The target is a DUF4314 domain-containing protein from Clostridium.

Target sequence: MGKSMREQVEQARREFPPGTRIRLIRMVPPEPQPVEPGTMGTVRSVDGGANVWVNWDNGRSGIAVIYGVDEFVKIEEEKE

Starting antibody Fv, with heavy (HC) and light (LC) chains each numbered sequentially: VH: QVQLVQSGAEVKKPGASVKVSCKASGYTFTDLLIHWVRQAPGQGLEYMGWILARNGNTNYAQKFQGRVTMTRDTSISTVYMEVRRLRSDDTAVYYCATGRVDPAVWGQGTLVTVSS VL: DIVMTQSPSSLSASVGDRVTITCRASQNVDINLHWYQHEPGKAPKLLIYAANNLYGGVTSRFSGSGSGTDFTLTISTLQPEDFATYYCLQGYYFPATFGGGTKVDIK

In silico complex, binder last:
């Protein structure tokens, strides 16, 4: 059963609140200068398109991961 | 490098439908997210919605909900955008574009003219 | 839908001028704000993404700044090829919405 965009955004915000630690596995849609697989980061926010904006540990800015599209996982370790 | 090539210009009467194609090449089609944007004569750009090529999931701006249908055919790496029950104010250049969260690579545009 | 207000709606400038275009969002869009150049008869061209990131292959004469609700596109030294209409686009709220555009004409 498919979810509406509103439901997808609400799910993503519950799963990825600000401060959540993640590891990138694969950026699926193309990006000319992608964040490399394995890079970790901290969730900044989830926007209205279910894009999860991340403060990447390598300093990359301007790149989100897409909930339900990109491949990434939560890191179970708590941030200090 | 991703390229998007759109079908040619169309002239339609009010009440008809139009289906614009957008063929992708240069990247794995099923990984693409395709946006549609239009521009009416003398107007600015207007966002219409997107389709995810992998599974055909769509999201339409509320203005277009109920009149617009986006589909894809993975065997020929092509996305379609159909506008039904055309009105004269649907006259516009229609663009497909691909990008992660923002349209980055654009098709050449398709002029659709709706005249009585 | 989020309203994006661009200022000015048009301007006249000479080659070599510094040009500043502003965009104001009706709500906080964080950094999810992008700038496009559009010449009639051509596809729009992405210049700046996520407020201040120069898209690959775009001349460094273009720069962007801002976050939240107030954003600026700057052309440091206007060139003949820069006469076009410029649009901001917010993608923080669905649907994404464009500003009304700023037409830059030769003086």
């Amino acid at each position: 059963m498919g979810k509406s965009m509103r439901e997808q955004v609400e799910q993503a915000r519950r799963e990825f609140p600000p401060g959540t630690r993640i590891r990138l596995i694969r950026m699926v849609p193309p990006e000319p200068q992608p964040v490399e697989p394995g890079t970790m980061g901290t969730v900044r926010s989830v926007d209205g398109g279910a894009n999860v904006w991340v403060n990447w540990d390598n300093g990359r800015s301007g790149i989100a991961v897409i909930y339900g599209v990109d491949e990434f996982v939560k890191i179970e370790e708590e941030k200090e | 490098q991703v390229q998007l090539v759109q079908s040619g210009a169309e002239v339609k009467k009010p009440g008809a439908s139009v289906k614009v194609s957008c063929k992708a090449s240069g990247y794995t089609f099923t990984d693409l997210l395709i946006h549609w944007v239009r521009q009416a004569p003398g107007q600015g750009l207007e966002y219409m919605g997107w389709i995810l090529a992998r599974n055909g999931n769509t999201n339409y701006a509320q203005k277009f909900q109920g009149r617009v249908t986006m589909t894809r055919d993975t065997s020929i790496s092509t996305v379609y955008m159909e506008v039904r029950r055309l009105r004269s104010d649907d006259t516009a250049v229609y663009y497909c574009a691909t990008g992660r969260v923002d349209p980055a690579v654009w098709g050449q545009g398709t002029l659709v003219t709706v005249s009585s | 839908d989020i309203v994006m207000t661009q200022s000015p709606s048009s301007l006249s400038a000479s080659v070599g001028d510094r040009v500043t275009i502003t965009c104001r969002a009706s709500q906080n869009v964080d950094i999810n704000l992008h700038w496009y150049q559009h010449e009639p008869g051509k596809a729009p061209k992405l210049l700046i993404y996520a407020a201040n990131n120069l898209y690959g292959g775009v001349t460094s004469r273009f720069s962007g700044s801002g976050s939240g609700t107030d954003f600026t596109l700057t052309i440091s030294t206007l060139q003949p090829e820069d006469f076009a209409t410029y649009y901001c686009l917010q993608g923080y709220y669905f649907p994404a919405t464009f500003g009304g555009g700023t037409k830059v004409d030769i003086k």

Nothing here is measured in a lab: the structures and the effects of all mutations are computed predictions.

What happens when the starting design takes HC L52G and LC Y92D together?

Prediction: The effect is negative. In CDR-H2, Gly52 gives up the leucine's contact with target Val69. In CDR-L3, Asp92 keeps the backbone hydrogen bond to target Gly48, but no longer lies against target Asp47, whose charge may repel it. Contacts from CDR-H1 also fade. Either mutation could be responsible, and neither is kept.

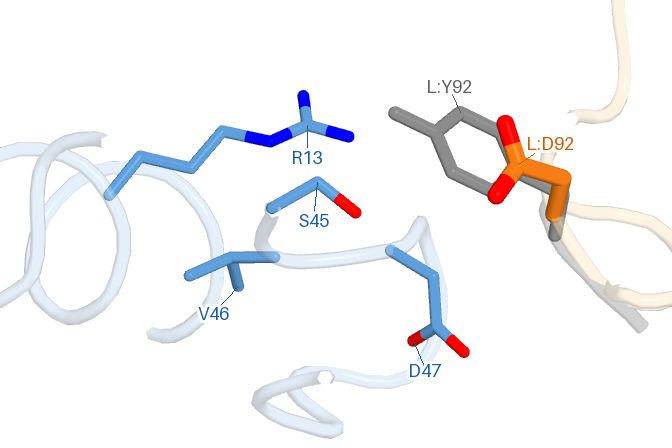
LC Y92D is shown near target Arg13, Ser45, Val46 and Asp47, with the old side chain gray, the new one orange and target residues blue. These views use one predicted model apiece and draw its polar contacts as dashes; only those that persist from model to model count as bonds in the text.

How does HC R100V, in CDR-H3, fare?

Prediction: The effect is strongly negative, and the variant cannot be placed reliably on the target. Arg100 lies along the target's loop residues Met27, Pro29, Pro30 and Glu31, hydrogen-bonds to the backbones of Pro29 and Ala64, and forms a salt bridge with Asp70. A short, uncharged valine presumably cannot replace that combination of reach and polar bonding. Arginine stays.

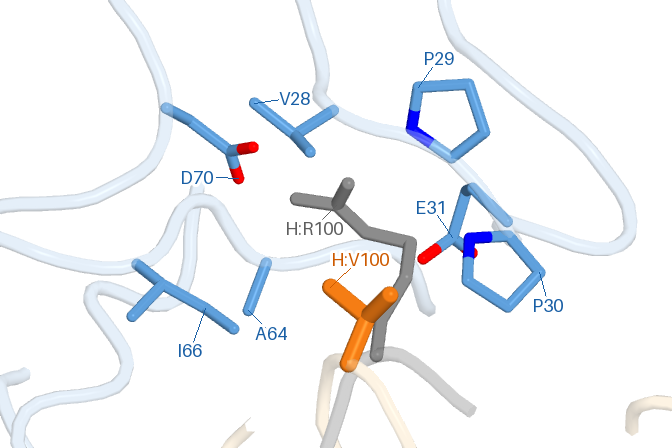
HC R100V is shown with target Val28 to Glu31, Ala64, Ile66 and Asp70.

What about pairing HC N59Q with LC F94Y?

Prediction: The effect is neutral. In CDR-H2, Gln59 rests on the target's helical Met5, as asparagine does. In CDR-L3, Phe94 only grazes target Gly48, whereas Tyr94 meets Met5. These conservative changes bring no net advantage, so the starting design remains the running best.

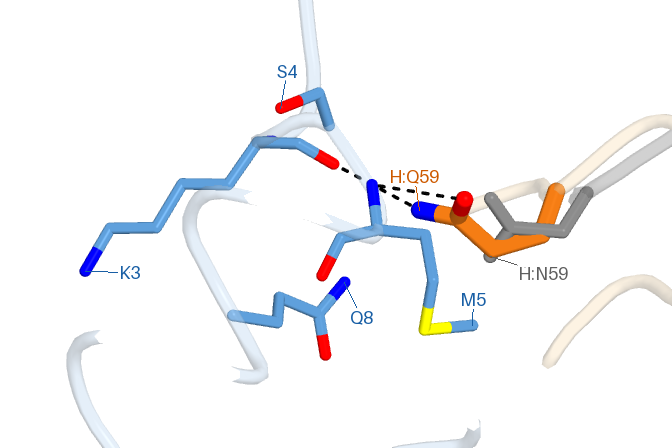
HC N59Q is shown beside target Lys3, Ser4, Met5 and Gln8.

What does LC N32I do in CDR-L1?

Prediction: Its effect is negative. Asn32 both touches Trp53 and hydrogen-bonds to Asp47, two strand residues of the target. Isoleucine preserves the tryptophan contact but has no polar group to offer the aspartate, which probably explains the setback. The mutation is dropped.

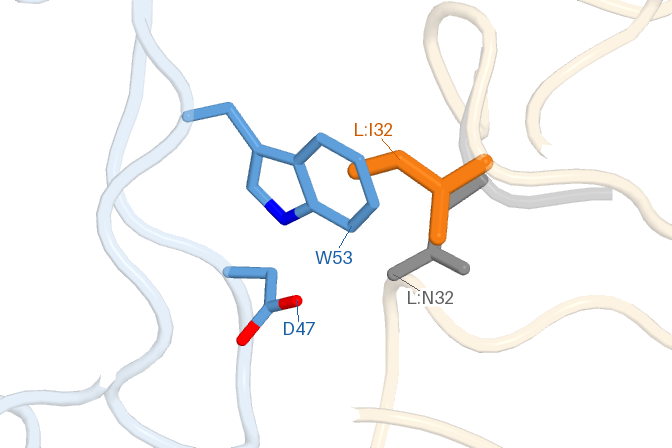
LC N32I is shown with target Asp47 and Trp53.

And HC L33I, in CDR-H1?

Prediction: The effect is positive. Leu33 has no consistent partner on the target, while Ile33 settles against Pro29. The two side chains are equally large and nonpolar, so the gain likely comes from shape, with isoleucine branching closer to the backbone. This variant becomes the running best.

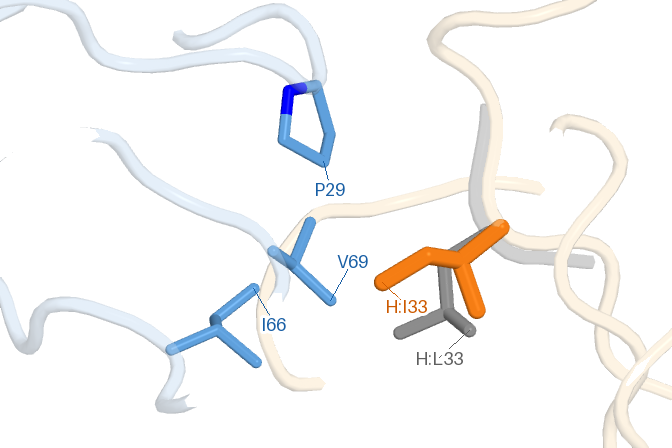
HC L33I is shown among target Pro29, Ile66 and Val69.

Where do HC R100F and LC Y93H take the design?

Prediction: The effect is sharply negative, with no dependable model of the complex. Tyr93, in CDR-L3, merely brushes target Gly48, whereas Arg100 now touches target Ile66 alongside its earlier partners. Phenylalanine offers bulk but neither charge nor side-chain hydrogen bonds. That makes it the likelier cause, though the histidine is not tested separately. Both are discarded.

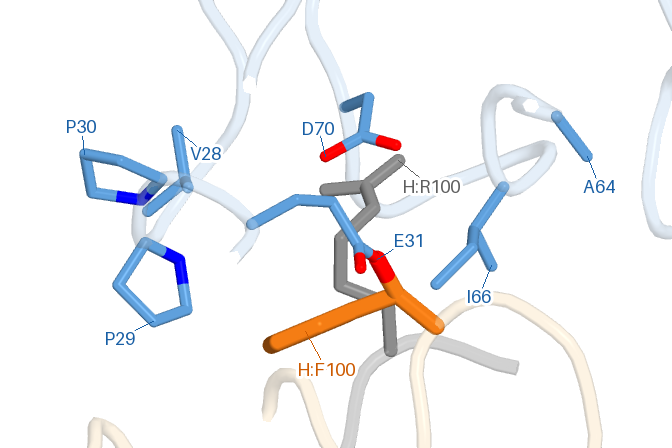
HC R100F is shown with target Val28 to Glu31, Ala64, Ile66 and Asp70.

What follows from combining HC L32K, LC A50V and LC Y92A?

Prediction: A large negative effect follows, and the binding arrangement becomes uncertain. In the running best, HC Leu32 touches target Pro30, LC Ala50 in CDR-L2 sits against target Trp53 and Gly62, and LC Tyr92 lies on target Asp47. Valine might crowd the alanine's space, and removing the tyrosine ring might leave a gap, but the causes cannot be separated. The variant is set aside.

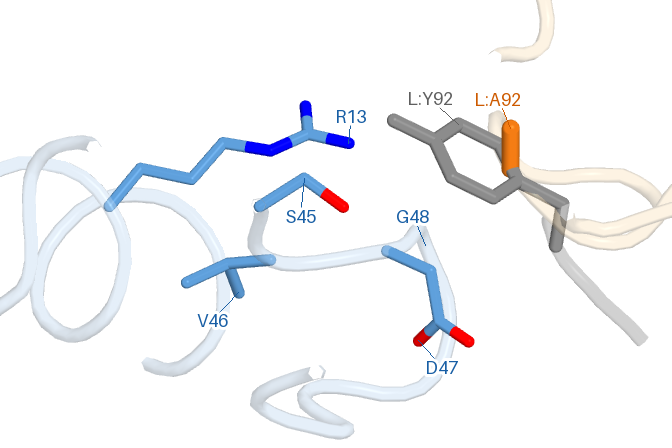
LC Y92A is shown near target Arg13 and Ser45 to Gly48.

How do HC W50R and HC D102P work out?

Prediction: Together they have a positive effect. In CDR-H2, Trp50 leans on target Met5, while Arg50 only skims Met5 and Gln8. Position 102, in CDR-H3, makes no steady contact with either side chain. HC Ile33 gains target Val69, and LC Tyr49 loses its hydrogen bond to target Arg60. These contacts do not readily explain the gain, though proline may stiffen the loop. Both mutations enter the running best.

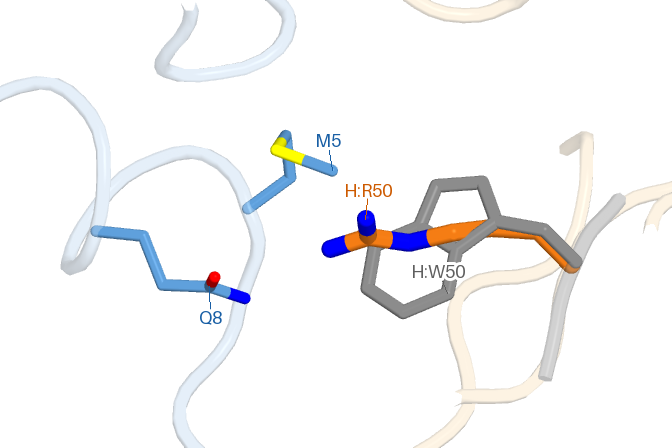
HC W50R is shown beside target Met5 and Gln8.

What comes of LC N53S with LC G91K?

Prediction: The effect is essentially neutral. Before and after, position 53 in CDR-L2 hardly reaches target Ser61 and Gly62, and position 91 in CDR-L3 hardly reaches Asp47 and Gly49. The lysine forms no salt bridge with Asp47, so a nearby opposite charge does not guarantee a pairing. The running best is unchanged.

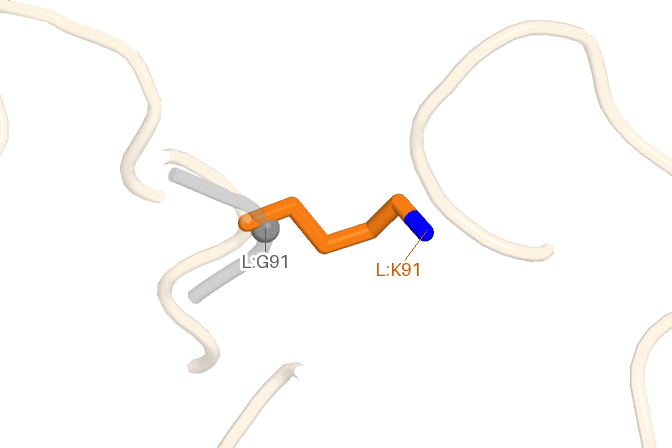
LC G91K is shown with no target residue close enough to be drawn.

Suppose the mutations are HC R100S and LC D30K: what then?

Prediction: The effect is negative. Ser100 touches target Glu31 and makes a backbone hydrogen bond with Pro30, but loses the Asp70 salt bridge and most of arginine's reach. In CDR-L1, Asp30 pairs with target Arg44, whereas the like-charged lysine finds no partner. Both losses plausibly contribute, although the contacts leave unclear why the decline is milder than with valine at 100. Neither mutation is retained.

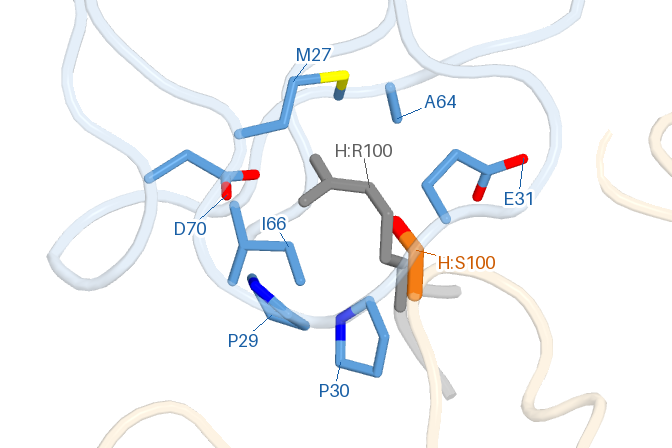
HC R100S is shown with target Met27, Pro29 to Glu31, Ala64, Ile66 and Asp70.

What is the result of HC V101I plus LC A96P?

Prediction: The result is positive. In the running best, Val101 of CDR-H3 contacts only target Trp53, while Ile101 also reaches Asn51, Ala64 and Ile66. Its extra carbon seems to fill this largely nonpolar patch better. LC position 96, in CDR-L3, stays out of steady contact, but an indirect contribution from proline remains possible. LC Tyr49 also recovers its bond to target Arg60. Both mutations are carried forward.

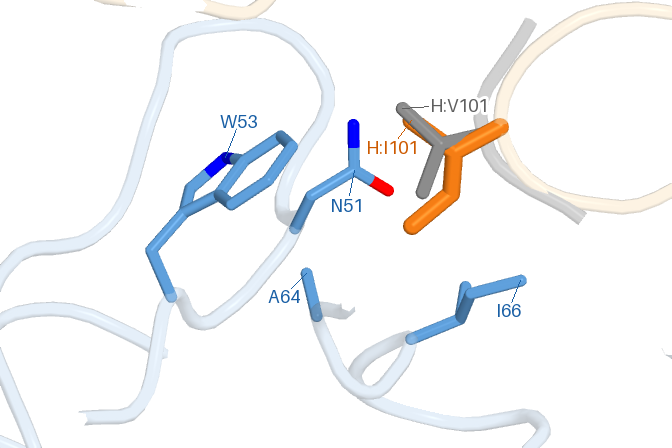
HC V101I is shown among target Asn51, Trp53, Ala64 and Ile66.

How does the design respond to HC N59W and LC N32F?

Prediction: The response is strongly negative. HC Asn59 by now hydrogen-bonds to target Gln8 and the Lys3 backbone, and tryptophan loses both bonds while resting on Met5 and Gln8. LC Phe32 touches target Asp47 and Trp53 but, like isoleucine earlier, lacks the hydrogen bond to Asp47. New bonds appear elsewhere, yet rings seem to be poor substitutes for these small amides. Both asparagines stay.

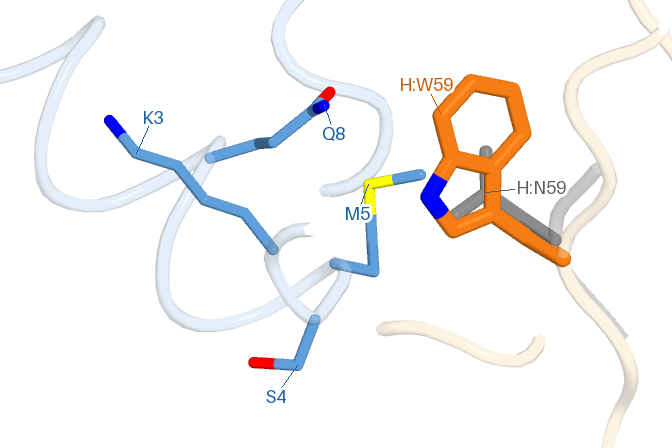
HC N59W is shown beside target Lys3, Ser4, Met5 and Gln8.

What does LC F94I do by itself?

Prediction: The effect is about neutral. Phe94 now lies against target Met5, while isoleucine meets Gly48 and Gly49 instead, and a few HC contacts slip away. With the earlier tyrosine variant, this suggests that the position accepts several fairly hydrophobic side chains. The running best keeps phenylalanine.

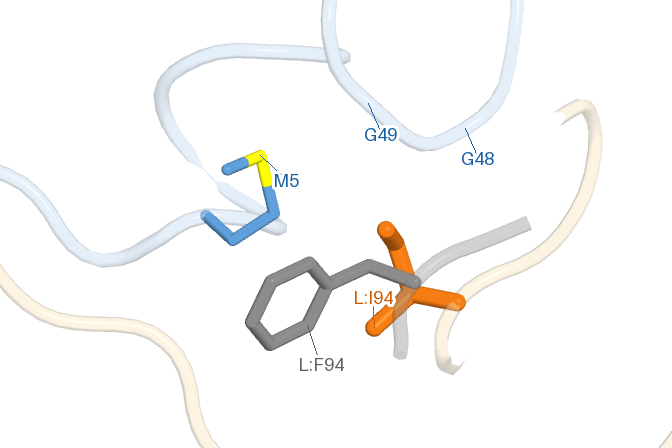
LC F94I is shown with target Met5, Gly48 and Gly49.

What should we expect of HC R100W?

Prediction: The effect is heavily negative. Tryptophan touches target Glu31 and Ile63, but forfeits the Asp70 salt bridge and the hydrogen bonds to the Pro29 and Ala64 backbones. Neighbouring HC Ile101 loses Ala64 too. This single mutation suggests that size cannot stand in for arginine's flexible chain and charged tip, and it is not adopted.

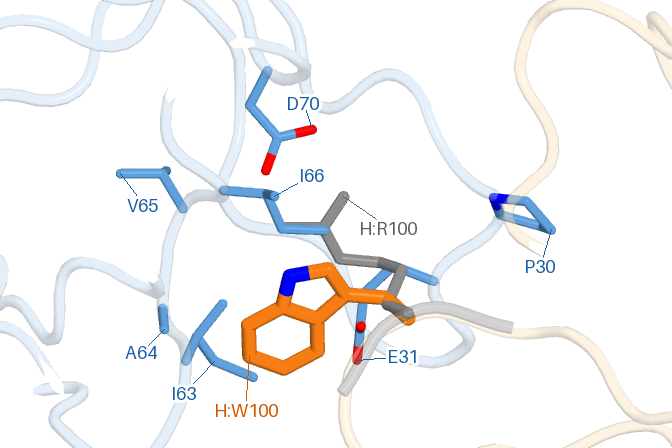
HC R100W is shown with target Pro30, Glu31, Ile63 to Ile66 and Asp70.

What happens with HC L32K, LC Y49V and LC L54V together?

Prediction: The combined effect is positive. Framework residue LC Val49 trades tyrosine's hydrogen bond to target Arg60 for nonpolar contact with Trp53 and Gly62. In CDR-L2, Val54 just grazes target Gln33, where leucine has no steady contact. HC Lys32 leaves target Pro30, which HC Val2 now touches.

CDR-H1 also loses its salt bridge to target Arg26, its hydrogen bond to Val28 and the Ile33 contact with Pro29, while HC Arg50 gains target Met5 and the Gly49 backbone. Packing around Trp53 may outweigh the losses, but no mutation can take sole credit. L32K, part of an earlier setback, is evidently tolerated in this company, and all three join the running best.

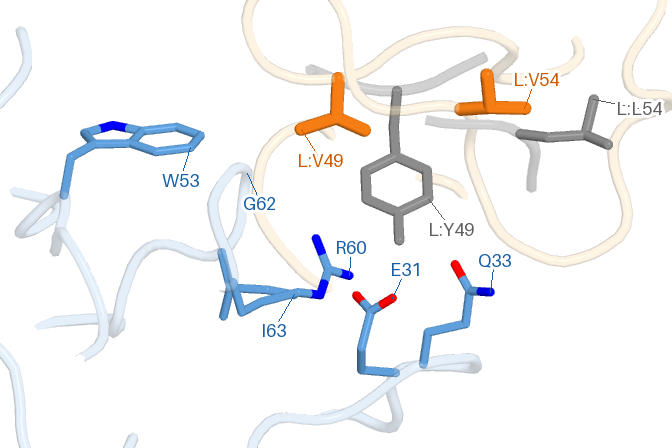
LC Y49V and L54V are shown with target Glu31, Gln33, Trp53, Arg60, Gly62 and Ile63.

What do HC I33A, LC D30I and LC N32D do as a group?

Prediction: Their effect is severely negative, leaving no trustworthy placement on the target. HC Ile33 at this stage only brushes target Ile66 and Val69. LC Asn32 rests on target Trp53, now without its Asp47 bond, and LC Asp30 pairs with target Arg44. Isoleucine cannot form that salt bridge, and Asp32 could repel Asp47, though neither explanation is isolated. None of the mutations is kept.

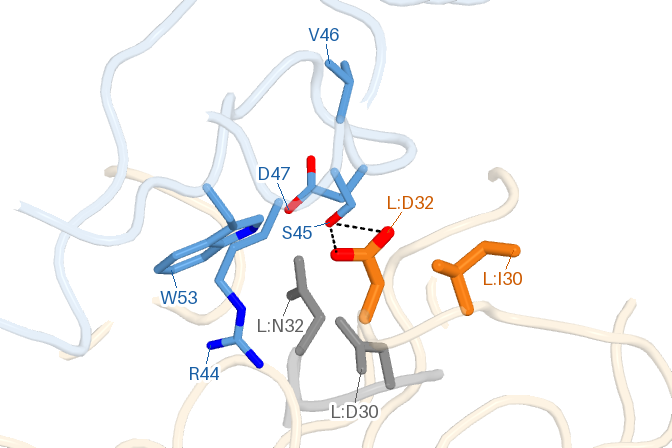
LC N32D and D30I are shown with target Arg44 to Asp47 and Trp53.

The best design overall carries HC L32K, L33I, W50R, V101I and D102P, with LC Y49V, L54V and A96P. Its predicted interface is confident and far better than the starting one.

Final sequence: VH: QVQLVQSGAEVKKPGASVKVSCKASGYTFTDKIIHWVRQAPGQGLEYMGRILARNGNTNYAQKFQGRVTMTRDTSISTVYMEVRRLRSDDTAVYYCATGRIPPAVWGQGTLVTVSS VL: DIVMTQSPSSLSASVGDRVTITCRASQNVDINLHWYQHEPGKAPKLLIVAANNVYGGVTSRFSGSGSGTDFTLTISTLQPEDFATYYCLQGYYFPPTFGGGTKVDIK

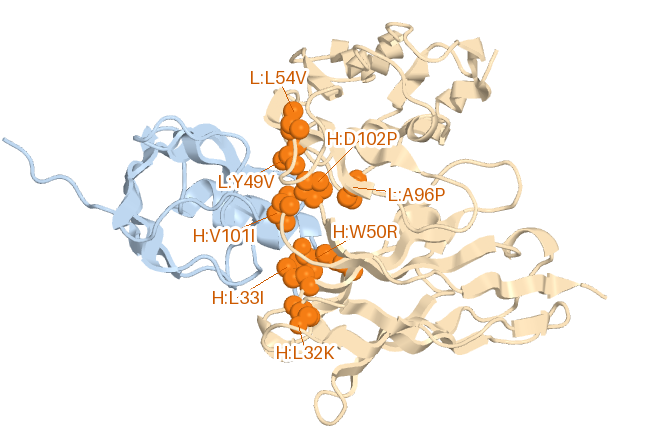
The whole final complex is shown with the target pale blue, the binder pale orange and side chains that differ from the start as orange spheres.

What, then, does this target want from a binder? Above all, the predictions favor arginine at HC 100, lying along the target's Pro29 loop and reaching Asp70. They favor compact nonpolar side chains around target Trp53, namely HC Ile101, LC Val49 and LC Ala50, although each is tested only alongside other mutations. Isoleucine is preferred to leucine at HC 33.

The favored polar residues are LC Asp30 opposite target Arg44, LC Asn32 near target Asp47 and Trp53, and an amide at HC 59 that, with HC Arg50, meets target Met5 and Gln8. LC 94 appears more forgiving. The predictions argue against replacing HC Arg100, and more tentatively against removing the negative charge at LC 30, putting large rings in place of those asparagines, or adding acidic side chains near target Asp47.